# Designing a minibinder against a DUF1971 domain protein from Sneathiella

Q: What is the target?

A: It is a DUF1971 domain-containing protein from Sneathiella, and the sequence used here may be only one domain of it.

Target sequence: MADPFQNLTKYSETPVFTEKSVPKSLQAAHSTKPGVWGKLCVLTGGLEFVLEAPVPVATFIQSGNHAVIEPTVRHHVQVTQPVTFKVEFYRG

Q: Where does the binder sit, and what does it start from?

A: The binder is an 87-residue minibinder. Its second strand runs beside the target's Pro15, Val16 and Phe17, and its two helices cover Tyr11, Ser12, Thr14 and Phe89. This site mixes greasy surface with charge: the target's Lys33, Lys86 and Arg91 are positive, and its Glu13 is negative.

Starting binder sequence: NRARRLIRSVRRSGGRLVLEADADGDLSEREVAEIVAEYVFRQARRNAKSKSELIRSMEDLIDFWEDVMPEVAKFLKKKLLKLKANQ

Predicted complex (target, then binder):
């Protein structure tokens, strides 16, 4: 899969969250408005990134890797072990 | 005391802000949202090359957070109003 961020510009990011500080809302299924892109970067440990539709698909994201938060796609994270991660925000 | 807990909940490491507090513990969701909103605003301000670019970034951040964590979007909207008023 091509890297969707290659031609996008980062304009902001969250603080680093841990397994103890991750907002509960990120662990409940949600989607984002059209045109809203995020890059969920795992810095240490790992977490599951779950796409909801039409059948849930979970991918375990390890340190040094990222998940793509695509506009309008329903998703959530699932944190079951020590992790540090952040979300970076991109636009074209 | 609350101020002391907020100080313990946030540290810097390698130029990053790490939010270490358990959001379920002594920090409310509103307090976490305020910290997150301030940080994403400051990052957007650092990266913006103009006031117009910063306004666009704030609108994009509001769009993201409105459906993810509405309290963050609420704080960002307040910051955006102040930014537009200082034209």
């Amino acid at each position: 899969m091509a890297d969707p961020f290659q031609n996008l510009t980062k304009y902001s990011e969250t603080p680093v969250f841990t397994e103890k500080s991750v907002p509960k809302s990120l662990q409940a299924a949600h989607s984002t408005k059209p045109g809203v892109w995020g890059k969920l970067c795992v810095l240490t440990g790992g977490l599951e990134f779950v796409l909801e539709a039409p059948v849930p698909v979970a991918t375990f994201i390890q340190s040094g890797n990222h998940a793509v938060i695509e506009p309008t796609v329903r998703h959530h994270v699932q944190v079951t072990q020590p992790v540090t991660f952040k979300v970076e925000f991109y636009r074209g | 005391n609350r101020a002391r807990r907020l100080i313990r909940s946030v540290r810097r490491s390698g130029g990053r802000l790490v939010l270490e507090a358990d959001a379920d513990g002594d920090l409310s969701e509103r307090e976490v949202a305020e910290i997150v909103a301030e940080y994403v605003f400051r990052q957007a301000r650092r990266n913006a090359k103009s006031k117009s670019e910063l306004i666009r970034s704030m609108e994009d951040l509001i769009d993201f957070w409105e459906d993810v964590m509405p309290e963050v979007a609420k704080f960002l909207k307040k910051k955006l109003l102040k930014l537009k008023a200082n034209q």

Structures and outcomes alike are computed, not measured, so read each effect as likely but unproven. Each round tests changes against the template, meaning the best design so far.

## Round 1: Y39L, V40Q, F64I

Q: Weaker or stronger: the binder with Y39L, V40Q and F64I together?

A: Much weaker, by prediction, so the template stays as it is. In helix 1, the template's Tyr39 rests on target Glu13, Thr14 and Pro15, while Val40 touches Thr14 and makes a backbone hydrogen bond to Ser12. In helix 2, Phe64 lies against Thr32, Val36 and Phe89. The model finds no reliable placement for the variant, so there are no new contacts to read. Losing two aromatic rings may matter, but the three changes cannot be separated.

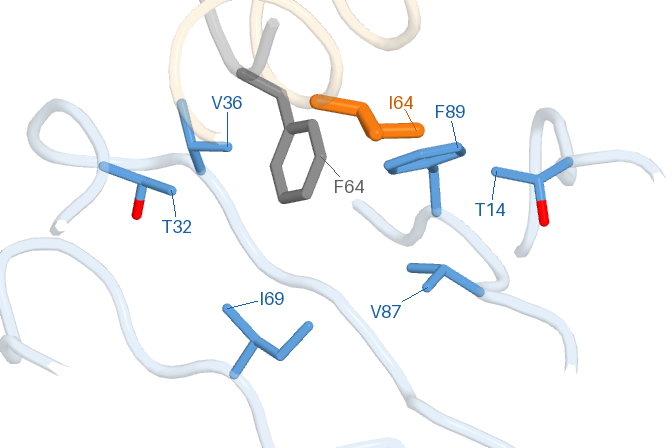
Close-up of F64I laid onto the earlier design's pose, near target Thr14, Thr32, Val36, Ile69, Val87 and Phe89; the old side chain is gray, the new one orange and the target's residues blue. These views use one predicted model apiece and draw its polar contacts as dashes; some don't hold up in repeat predictions, and the text doesn't count them.

## Round 2: E20Q, S57K, D60S

Q: Would you expect E20Q, S57K and D60S to destabilise the binder–target complex?

A: Yes, the complex is likely destabilised, and badly; the template is kept. On strand 2, residue 20 only grazes the target before and after. In helix 2, Ser57 leans on target Tyr11 and hydrogen-bonds to Arg91, and Asp60 touches Tyr11 and forms a salt bridge with Arg91. Lys57 and Ser60 hold no steady contact. The binder shifts, gaining contacts from its Glu29 to target Pro23 and Lys24 but losing the backbone hydrogen bond from Val40 to Ser12. A likely factor is charge: the pair adds a positive group and removes a negative one near Arg91.

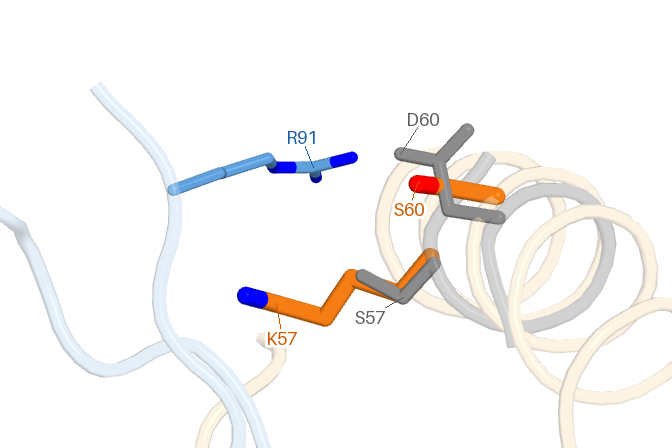
Close-up of D60S and S57K, with the old binder laid onto the new pose, near target Arg91.

## Round 3: N47L, D67G, V68A

Q: Choose one label for N47L, D67G and V68A together: beneficial, detrimental, or neutral.

A: Beneficial, by prediction, and all three changes join the template. At the end of helix 1, Asn47 touches target Tyr11 and hydrogen-bonds to its backbone; Leu47 gives up that bond and packs against Lys10 and Tyr11. In helix 2, Asp67 loses its salt bridge with Lys33, and Gly67 merely skims His30 and Ser31. Val68 contacts Leu26 and His30 and makes a backbone hydrogen bond to Ser25, whereas Ala68 makes only light contact there. The binder's Leu19 also gains target Pro15. These contacts do not explain the improvement, and no single change can claim it.

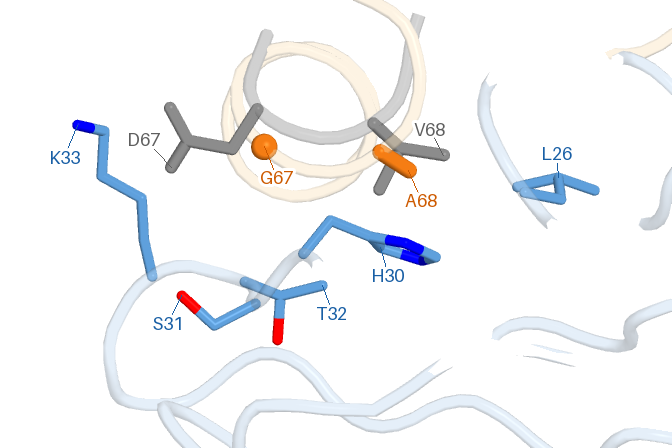
Close-up of V68A and D67G near target Leu26, His30, Ser31, Thr32 and Lys33.

## Round 4: D60W, W65Y, M69N

Q: Is binding to the target diminished in the D60W, W65Y, M69N variant?

A: Yes, it is predicted to be diminished, and the template does not change. Trp60 still covers target Tyr11 and now touches Arg91, but Asp60's salt bridge to Arg91 is gone. Tyr65 keeps Phe89 and drops Thr14. Just past helix 2, Asn69 swaps Met69's contact with Pro23 for a hydrogen bond to Ser25. Nearby, the binder's Arg56 and Ser57 both lose their hold on Arg91. Removing a negative charge beside Arg91 may contribute, though the three changes arrive together.

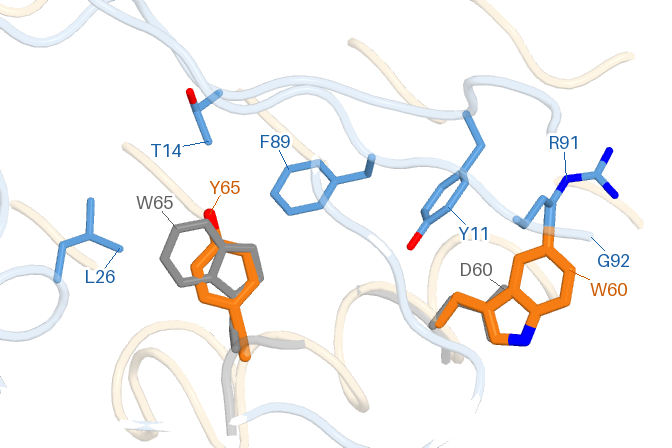
Close-up of D60W and W65Y near target Tyr11, Thr14, Leu26, Phe89, Arg91 and Gly92.

## Round 5: Y39F, Q43N, L47R

Q: For the Y39F, Q43N, L47R variant, indicate the direction of any change in binding to the target.

A: No directional change is predicted, and the template is retained. All three positions lie on helix 1. Phe39 covers the same target residues as Tyr39: Glu13, Thr14 and Pro15. Asn43 stays on Ser12, as Gln43 does. Arg47 still packs against Lys10 and Tyr11, although it brings a positive charge close to Lys10. The preserved contacts fit the flat result, perhaps because arginine's long side chain can still cover Tyr11.

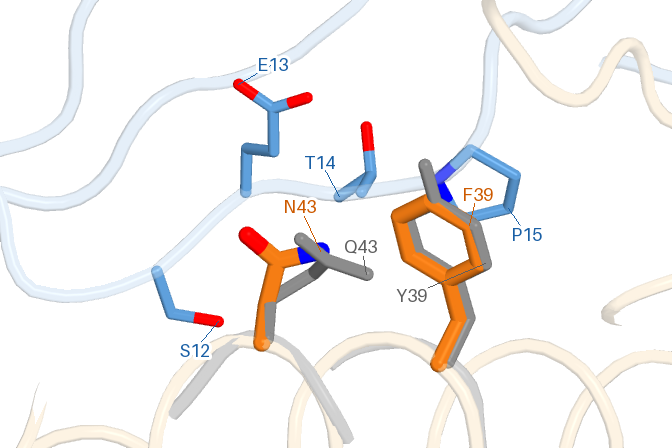
Close-up of Y39F and Q43N near target Ser12, Glu13, Thr14 and Pro15.

## Round 6: Y39F

Q: Classify the effect of Y39F on interface affinity: enhancing, neutral, or detrimental?

A: Neutral, as modelled, so the template keeps Tyr39. This round isolates one change from the previous set. Tyrosine and phenylalanine differ by a single hydroxyl, and either ring rests on target Glu13, Thr14 and Pro15. The hydroxyl makes no hydrogen bond to the target in the template, so its loss probably costs little.

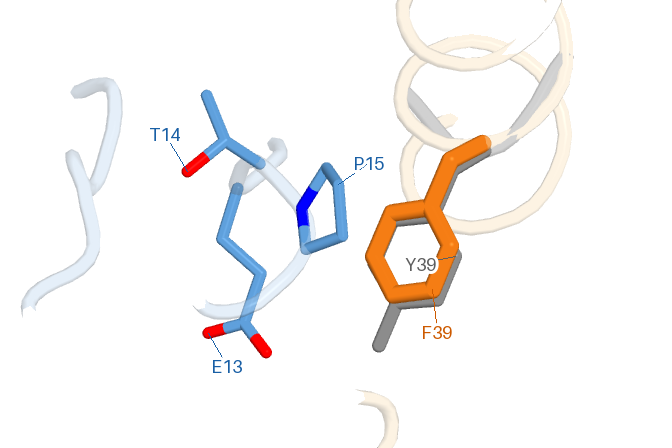
Close-up of Y39F near target Glu13, Thr14 and Pro15.

## Round 7: Y39R, D60P, E66D

Q: Weaker or stronger: the binder with Y39R, D60P and E66D?

A: Much weaker, by prediction; the template carries on unaltered. Tyr39 covers target Glu13, Thr14 and Pro15, and Asp60 contacts Tyr11 and pairs with Arg91. Glu66, also in helix 2, has no steady partner on the target. The variant has no dependable modelled placement, so its own contacts cannot be judged. Proline tends to break helices, which makes D60P a plausible culprit, but this round does not test it alone.

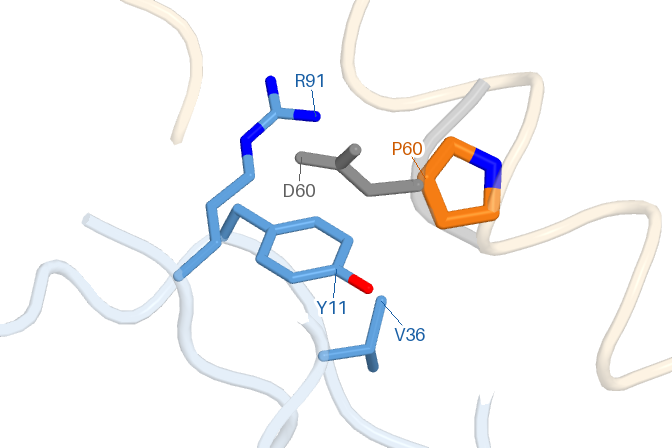
Close-up of D60P near target Tyr11, Val36 and Arg91.

## Round 8: L17V, L61Q, A68S

Q: Would you expect L17V, L61Q and A68S to destabilise the binder–target complex?

A: Yes, the complex is likely destabilised, and the template stands. On strand 2, Val17 keeps the backbone pairing with target Val16. In helix 2, Leu61 packs against Tyr11, Ser12 and Phe89; Gln61 gains a hydrogen bond to Tyr11 but loses Ser12. Ser68 adds a backbone hydrogen bond to Ser25 and touches His30. More hydrogen bonds do not bring a better prediction here. Perhaps a polar glutamine suits the space beside Phe89 less well than leucine, though the set leaves this open.

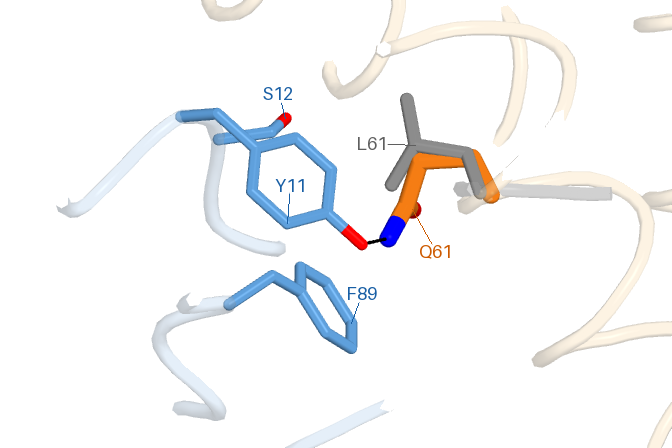
Close-up of L61Q near target Tyr11, Ser12 and Phe89.

## Round 9: V36Q

Q: Choose one label for V36Q: beneficial, detrimental, or neutral.

A: Detrimental, by prediction, so Val36 remains in the template. This helix 1 residue packs against target Phe17, and Gln36 does too. Elsewhere, the binder's Ala68 even gains a backbone hydrogen bond to Ser25, and Arg16 no longer crowds the like-charged Lys86. The contact changes therefore do not account for the loss. One possible reason is polarity: glutamine's amide is a poorer match for a greasy phenylalanine than valine is.

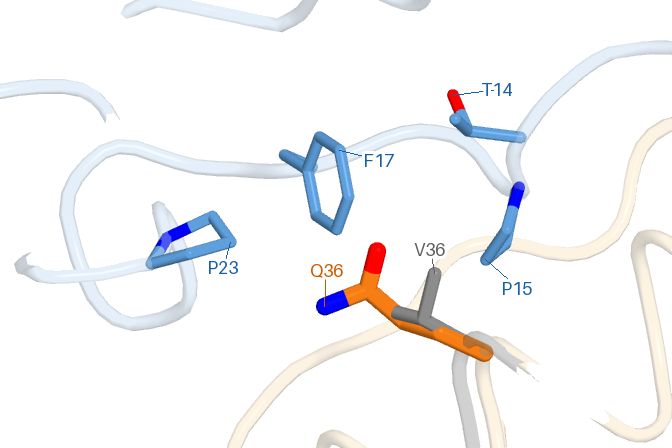
Close-up of V36Q near target Thr14, Pro15, Phe17 and Pro23.

## Round 10: R16K, V32P, A68W

Q: Is binding to the target diminished in the R16K, V32P, A68W variant?

A: Yes, diminished, according to the model, and none of the three is adopted. On strand 2, Lys16 stays on target Val16 and, like Arg16, sits close to the like-charged Lys86. In helix 1, Val32 only brushes Pro23, and Pro32 has no steady contact. Trp68 reaches Pro23, Leu26 and Val87, with a backbone hydrogen bond to Ser25 and another hydrogen bond to His30. So many new contacts at residue 68 do not explain a weaker prediction. Tryptophan's bulk may be awkward where alanine sat, but that is a guess.

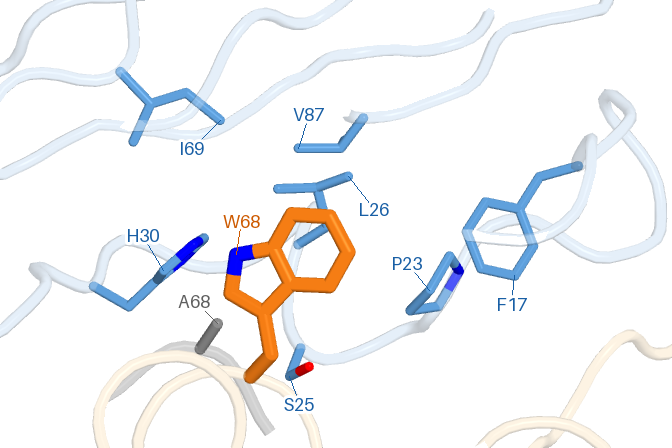
Close-up of A68W near target Phe17, Pro23, Ser25, Leu26, His30, Ile69 and Val87.

## Round 11: L61R

Q: For the L61R variant, indicate the direction of any change in binding to the target.

A: Sharply downward: binding is predicted to deteriorate, and the template keeps Leu61. Leucine here packs against target Tyr11, Ser12 and Phe89. Arg61 keeps only a hydrogen bond to the backbone of Tyr11. The binder shifts: its Phe64 moves onto Tyr11 and its Ala68 onto Phe89, while Gln43 loses Ser12 and Leu47 loses Tyr11. A charged side chain is probably a poor replacement for a greasy one beside Phe89, and as the only change, L61R accounts for the whole drop.

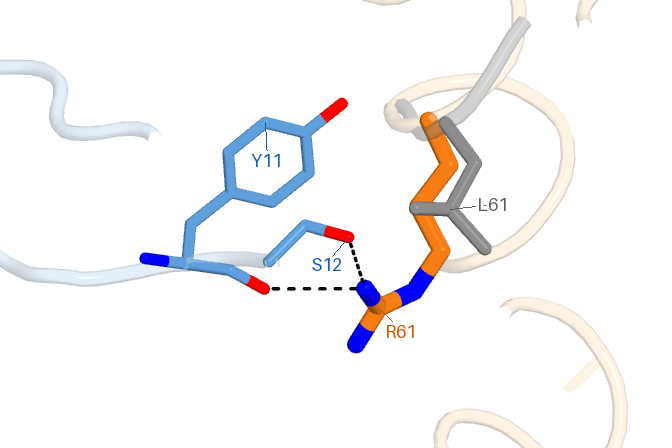
Close-up of L61R, with the old binder laid onto the new pose, near target Tyr11 and Ser12.

## Round 12: R16D

Q: Classify the effect of R16D on interface affinity: enhancing, neutral, or detrimental?

A: Enhancing, as modelled, and Asp16 enters the template. On strand 2, Arg16 touches target Val16 and Lys86, with its positive charge close to the lysine's own. Asp16 stays on Val16 and forms a salt bridge with Lys86, though it also lies near the negative Glu13. Elsewhere, the binder's Gln43 loses Ser12 and Asp60 loses its salt bridge with Arg91. Replacing repulsion with attraction at Lys86 is the likeliest reason for the gain.

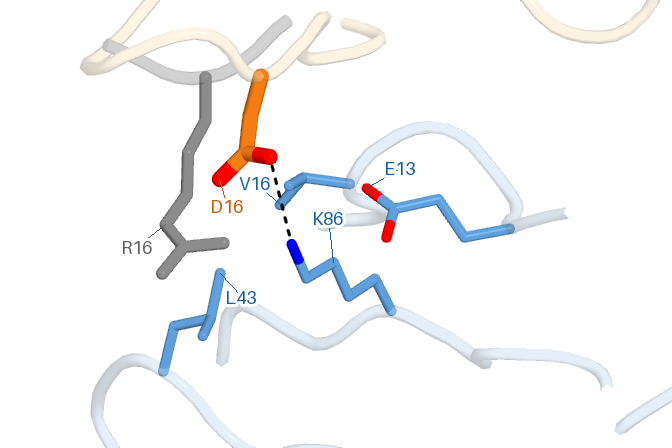
Close-up of R16D near target Glu13, Val16, Leu43 and Lys86.

## Round 13: F64T

Q: Weaker or stronger: the binder with F64T?

A: Much weaker, by prediction; Phe64 stays in the template. This helix 2 ring packs against target Thr14, Leu26 and Phe89. Thr64 touches Phe89 and Tyr11, with a hydrogen bond to Tyr11, but loses Thr14 and Leu26. The binder also shifts, and its Leu17 loses Pro15, its Leu47 loses Lys10 and its Gln43 loses a hydrogen bond to the backbone of Glu13. Threonine is probably too small and polar to fill the ring's place.

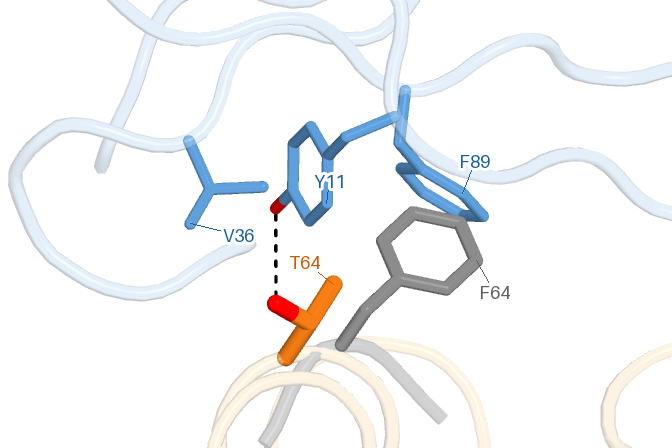
Close-up of F64T, with the old binder laid onto the new pose, near target Tyr11, Val36 and Phe89.

## Round 14: L17I, L61I, F64L

Q: Would you expect L17I, L61I and F64L to destabilise the binder–target complex?

A: Yes, the complex is likely destabilised, by a wide margin, and the template is unchanged. Ile17 keeps its backbone pairing with target Val16 but loses Pro15. Ile61 holds Tyr11 and Ser12 but not Phe89, and Leu64 keeps Phe89 but not Thr14 or Leu26. The binder's Asp60 regains a salt bridge with Arg91, which is evidently not enough. All three replacements are greasy, so side-chain shape may matter as well as polarity; which change costs most is unknown.

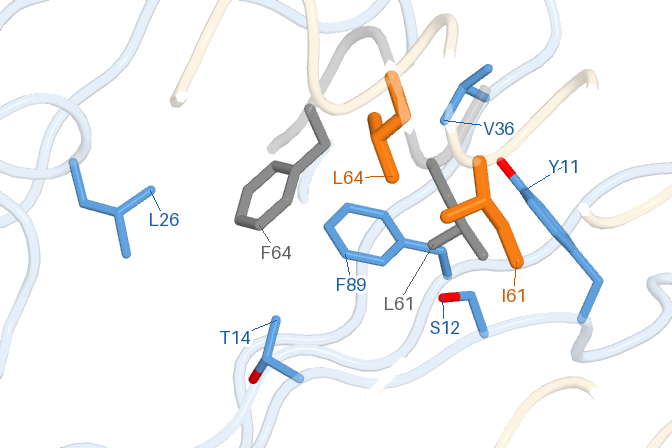
Close-up of F64L and L61I near target Tyr11, Ser12, Thr14, Leu26, Val36 and Phe89.

## Round 15: L6P, Y39W, R56E

Q: Choose one label for L6P, Y39W and R56E together: beneficial, detrimental, or neutral.

A: Neutral, by prediction, and the template is not updated. Residue 6, in a loop, has no steady target contact either way. Trp39 packs more firmly than Tyr39 on target Glu13, Thr14 and Pro15. In helix 2, Glu56 stays against Arg91, as Arg56 does, without the clash of like charges. Gln43 gains Ser12, while Leu61 loses Phe89. These gains and losses may cancel out.

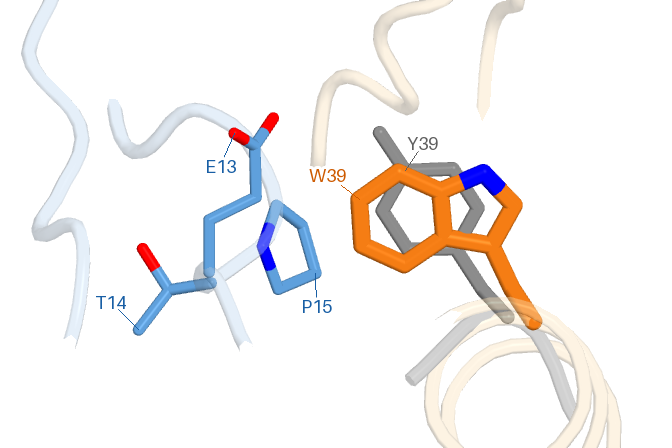
Close-up of Y39W near target Glu13, Thr14 and Pro15.

## Round 16: R56E

Q: Is binding to the target diminished in the R56E variant?

A: No, it is predicted to be undiminished, but it is not improved either, so Arg56 stays. Tested alone, Glu56 packs against target Arg91 and forms a salt bridge with it, where Arg56 sets two positive charges side by side. Yet the binder's Leu61 again loses Phe89. That lost greasy contact may offset the better charge match.

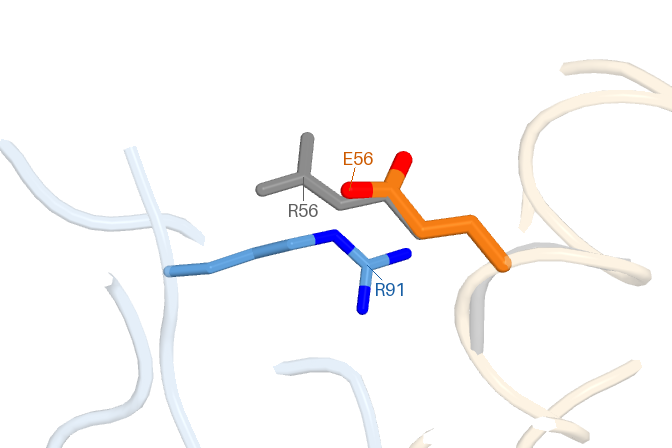
Close-up of R56E near target Arg91.

## Round 17: L19E, E20N, L61F

Q: For the L19E, E20N, L61F variant, indicate the direction of any change in binding to the target.

A: Steeply downward: binding is expected to deteriorate, and the template holds. On strand 2, Leu19 packs against target Pro15 and Phe17 and makes backbone hydrogen bonds to Val16 and Ser21. Glu19 and Asn20 have no steady contact. Phe61 keeps Tyr11, Ser12 and Phe89. As the binder shifts, Asp16 loses its salt bridge with Lys86, and Val18 loses Val16. A charged glutamate is an unlikely fit for the greasy patch Leu19 covers, though the changes are not tested apart.

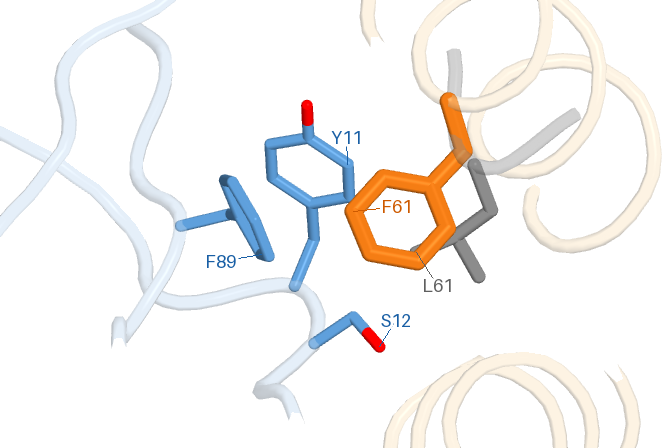
Close-up of L61F near target Tyr11, Ser12 and Phe89.

## Round 18: L17V, L47N, A68V

Q: Classify the effect of L17V, L47N and A68V on interface affinity: enhancing, neutral, or detrimental?

A: Detrimental, as modelled, and the template is left alone. Val17 keeps its backbone pairing with target Val16 but loses Pro15. Asn47 regains a hydrogen bond to the backbone of Tyr11 but gives up Lys10. Val68 trades Pro23 for His30. The binder shifts, and Val36 loses Pro15. Two of these changes restore starting residues, so the result agrees with round 3, but L17V comes with them. Valine's smaller size may explain the lost contact with Pro15.

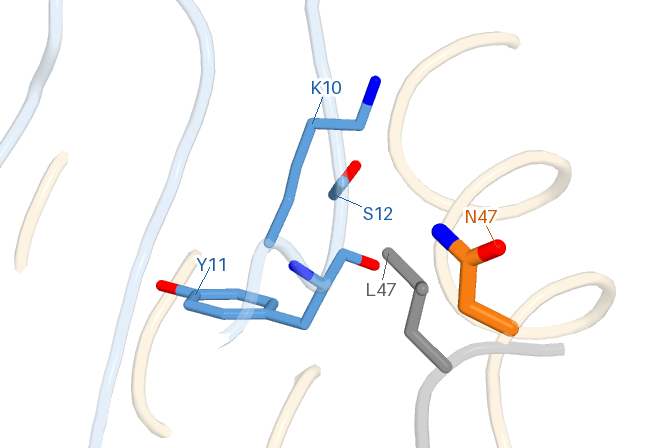
Close-up of L47N near target Lys10, Tyr11 and Ser12.

## The final design

Q: Which design ends up best?

A: The one from round 12, carrying N47L, D67G, V68A and R16D. It is predicted to be far better than the starting design.

Final binder sequence: NRARRLIRSVRRSGGDLVLEADADGDLSEREVAEIVAEYVFRQARRLAKSKSELIRSMEDLIDFWEGAMPEVAKFLKKKLLKLKANQ

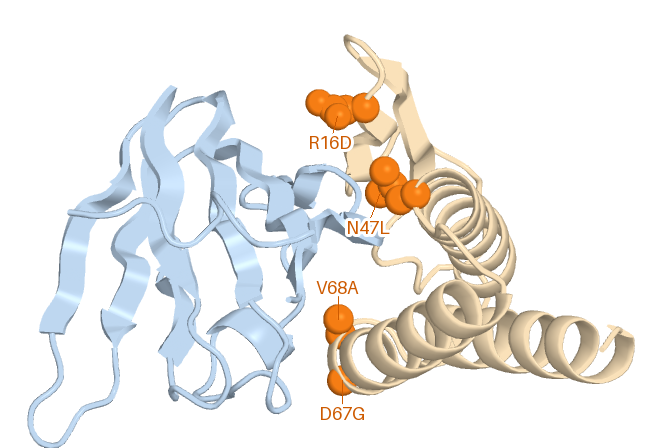
The whole final complex, with the target pale blue, the binder pale orange and the side chains that differ from the start shown as orange spheres.

## What this target wants from a binder

Q: Which positions carry the interface, and what does each need?

A: The predictions favor a greasy core. In helix 2, position 61 wants leucine and position 64 wants phenylalanine, facing target Tyr11, Thr14 and Phe89; L61R and F64T each fail badly alone. In helix 1, position 36 favors valine over glutamine. Position 39 accepts tyrosine or phenylalanine, and tryptophan does no harm within a set. On strand 2, leucine at 17 and 19 covers Pro15, but their replacements were tested only in groups.

Charge matters most clearly at position 16, where aspartate answers the target's Lys86. An acid at 60, near Lys33 and Arg91, also looks useful, though its replacements always came with other changes. Position 56 takes either charge.

Q: What should be avoided?

A: The predictions advise against polar or charged side chains in the greasy core, and against a positive charge facing Lys86. Leucine at 47, glycine at 67 and alanine at 68 are favored as a group, but their separate shares are unknown. Finally, a new hydrogen bond is no guarantee: several variants gain one and are still predicted to bind less well.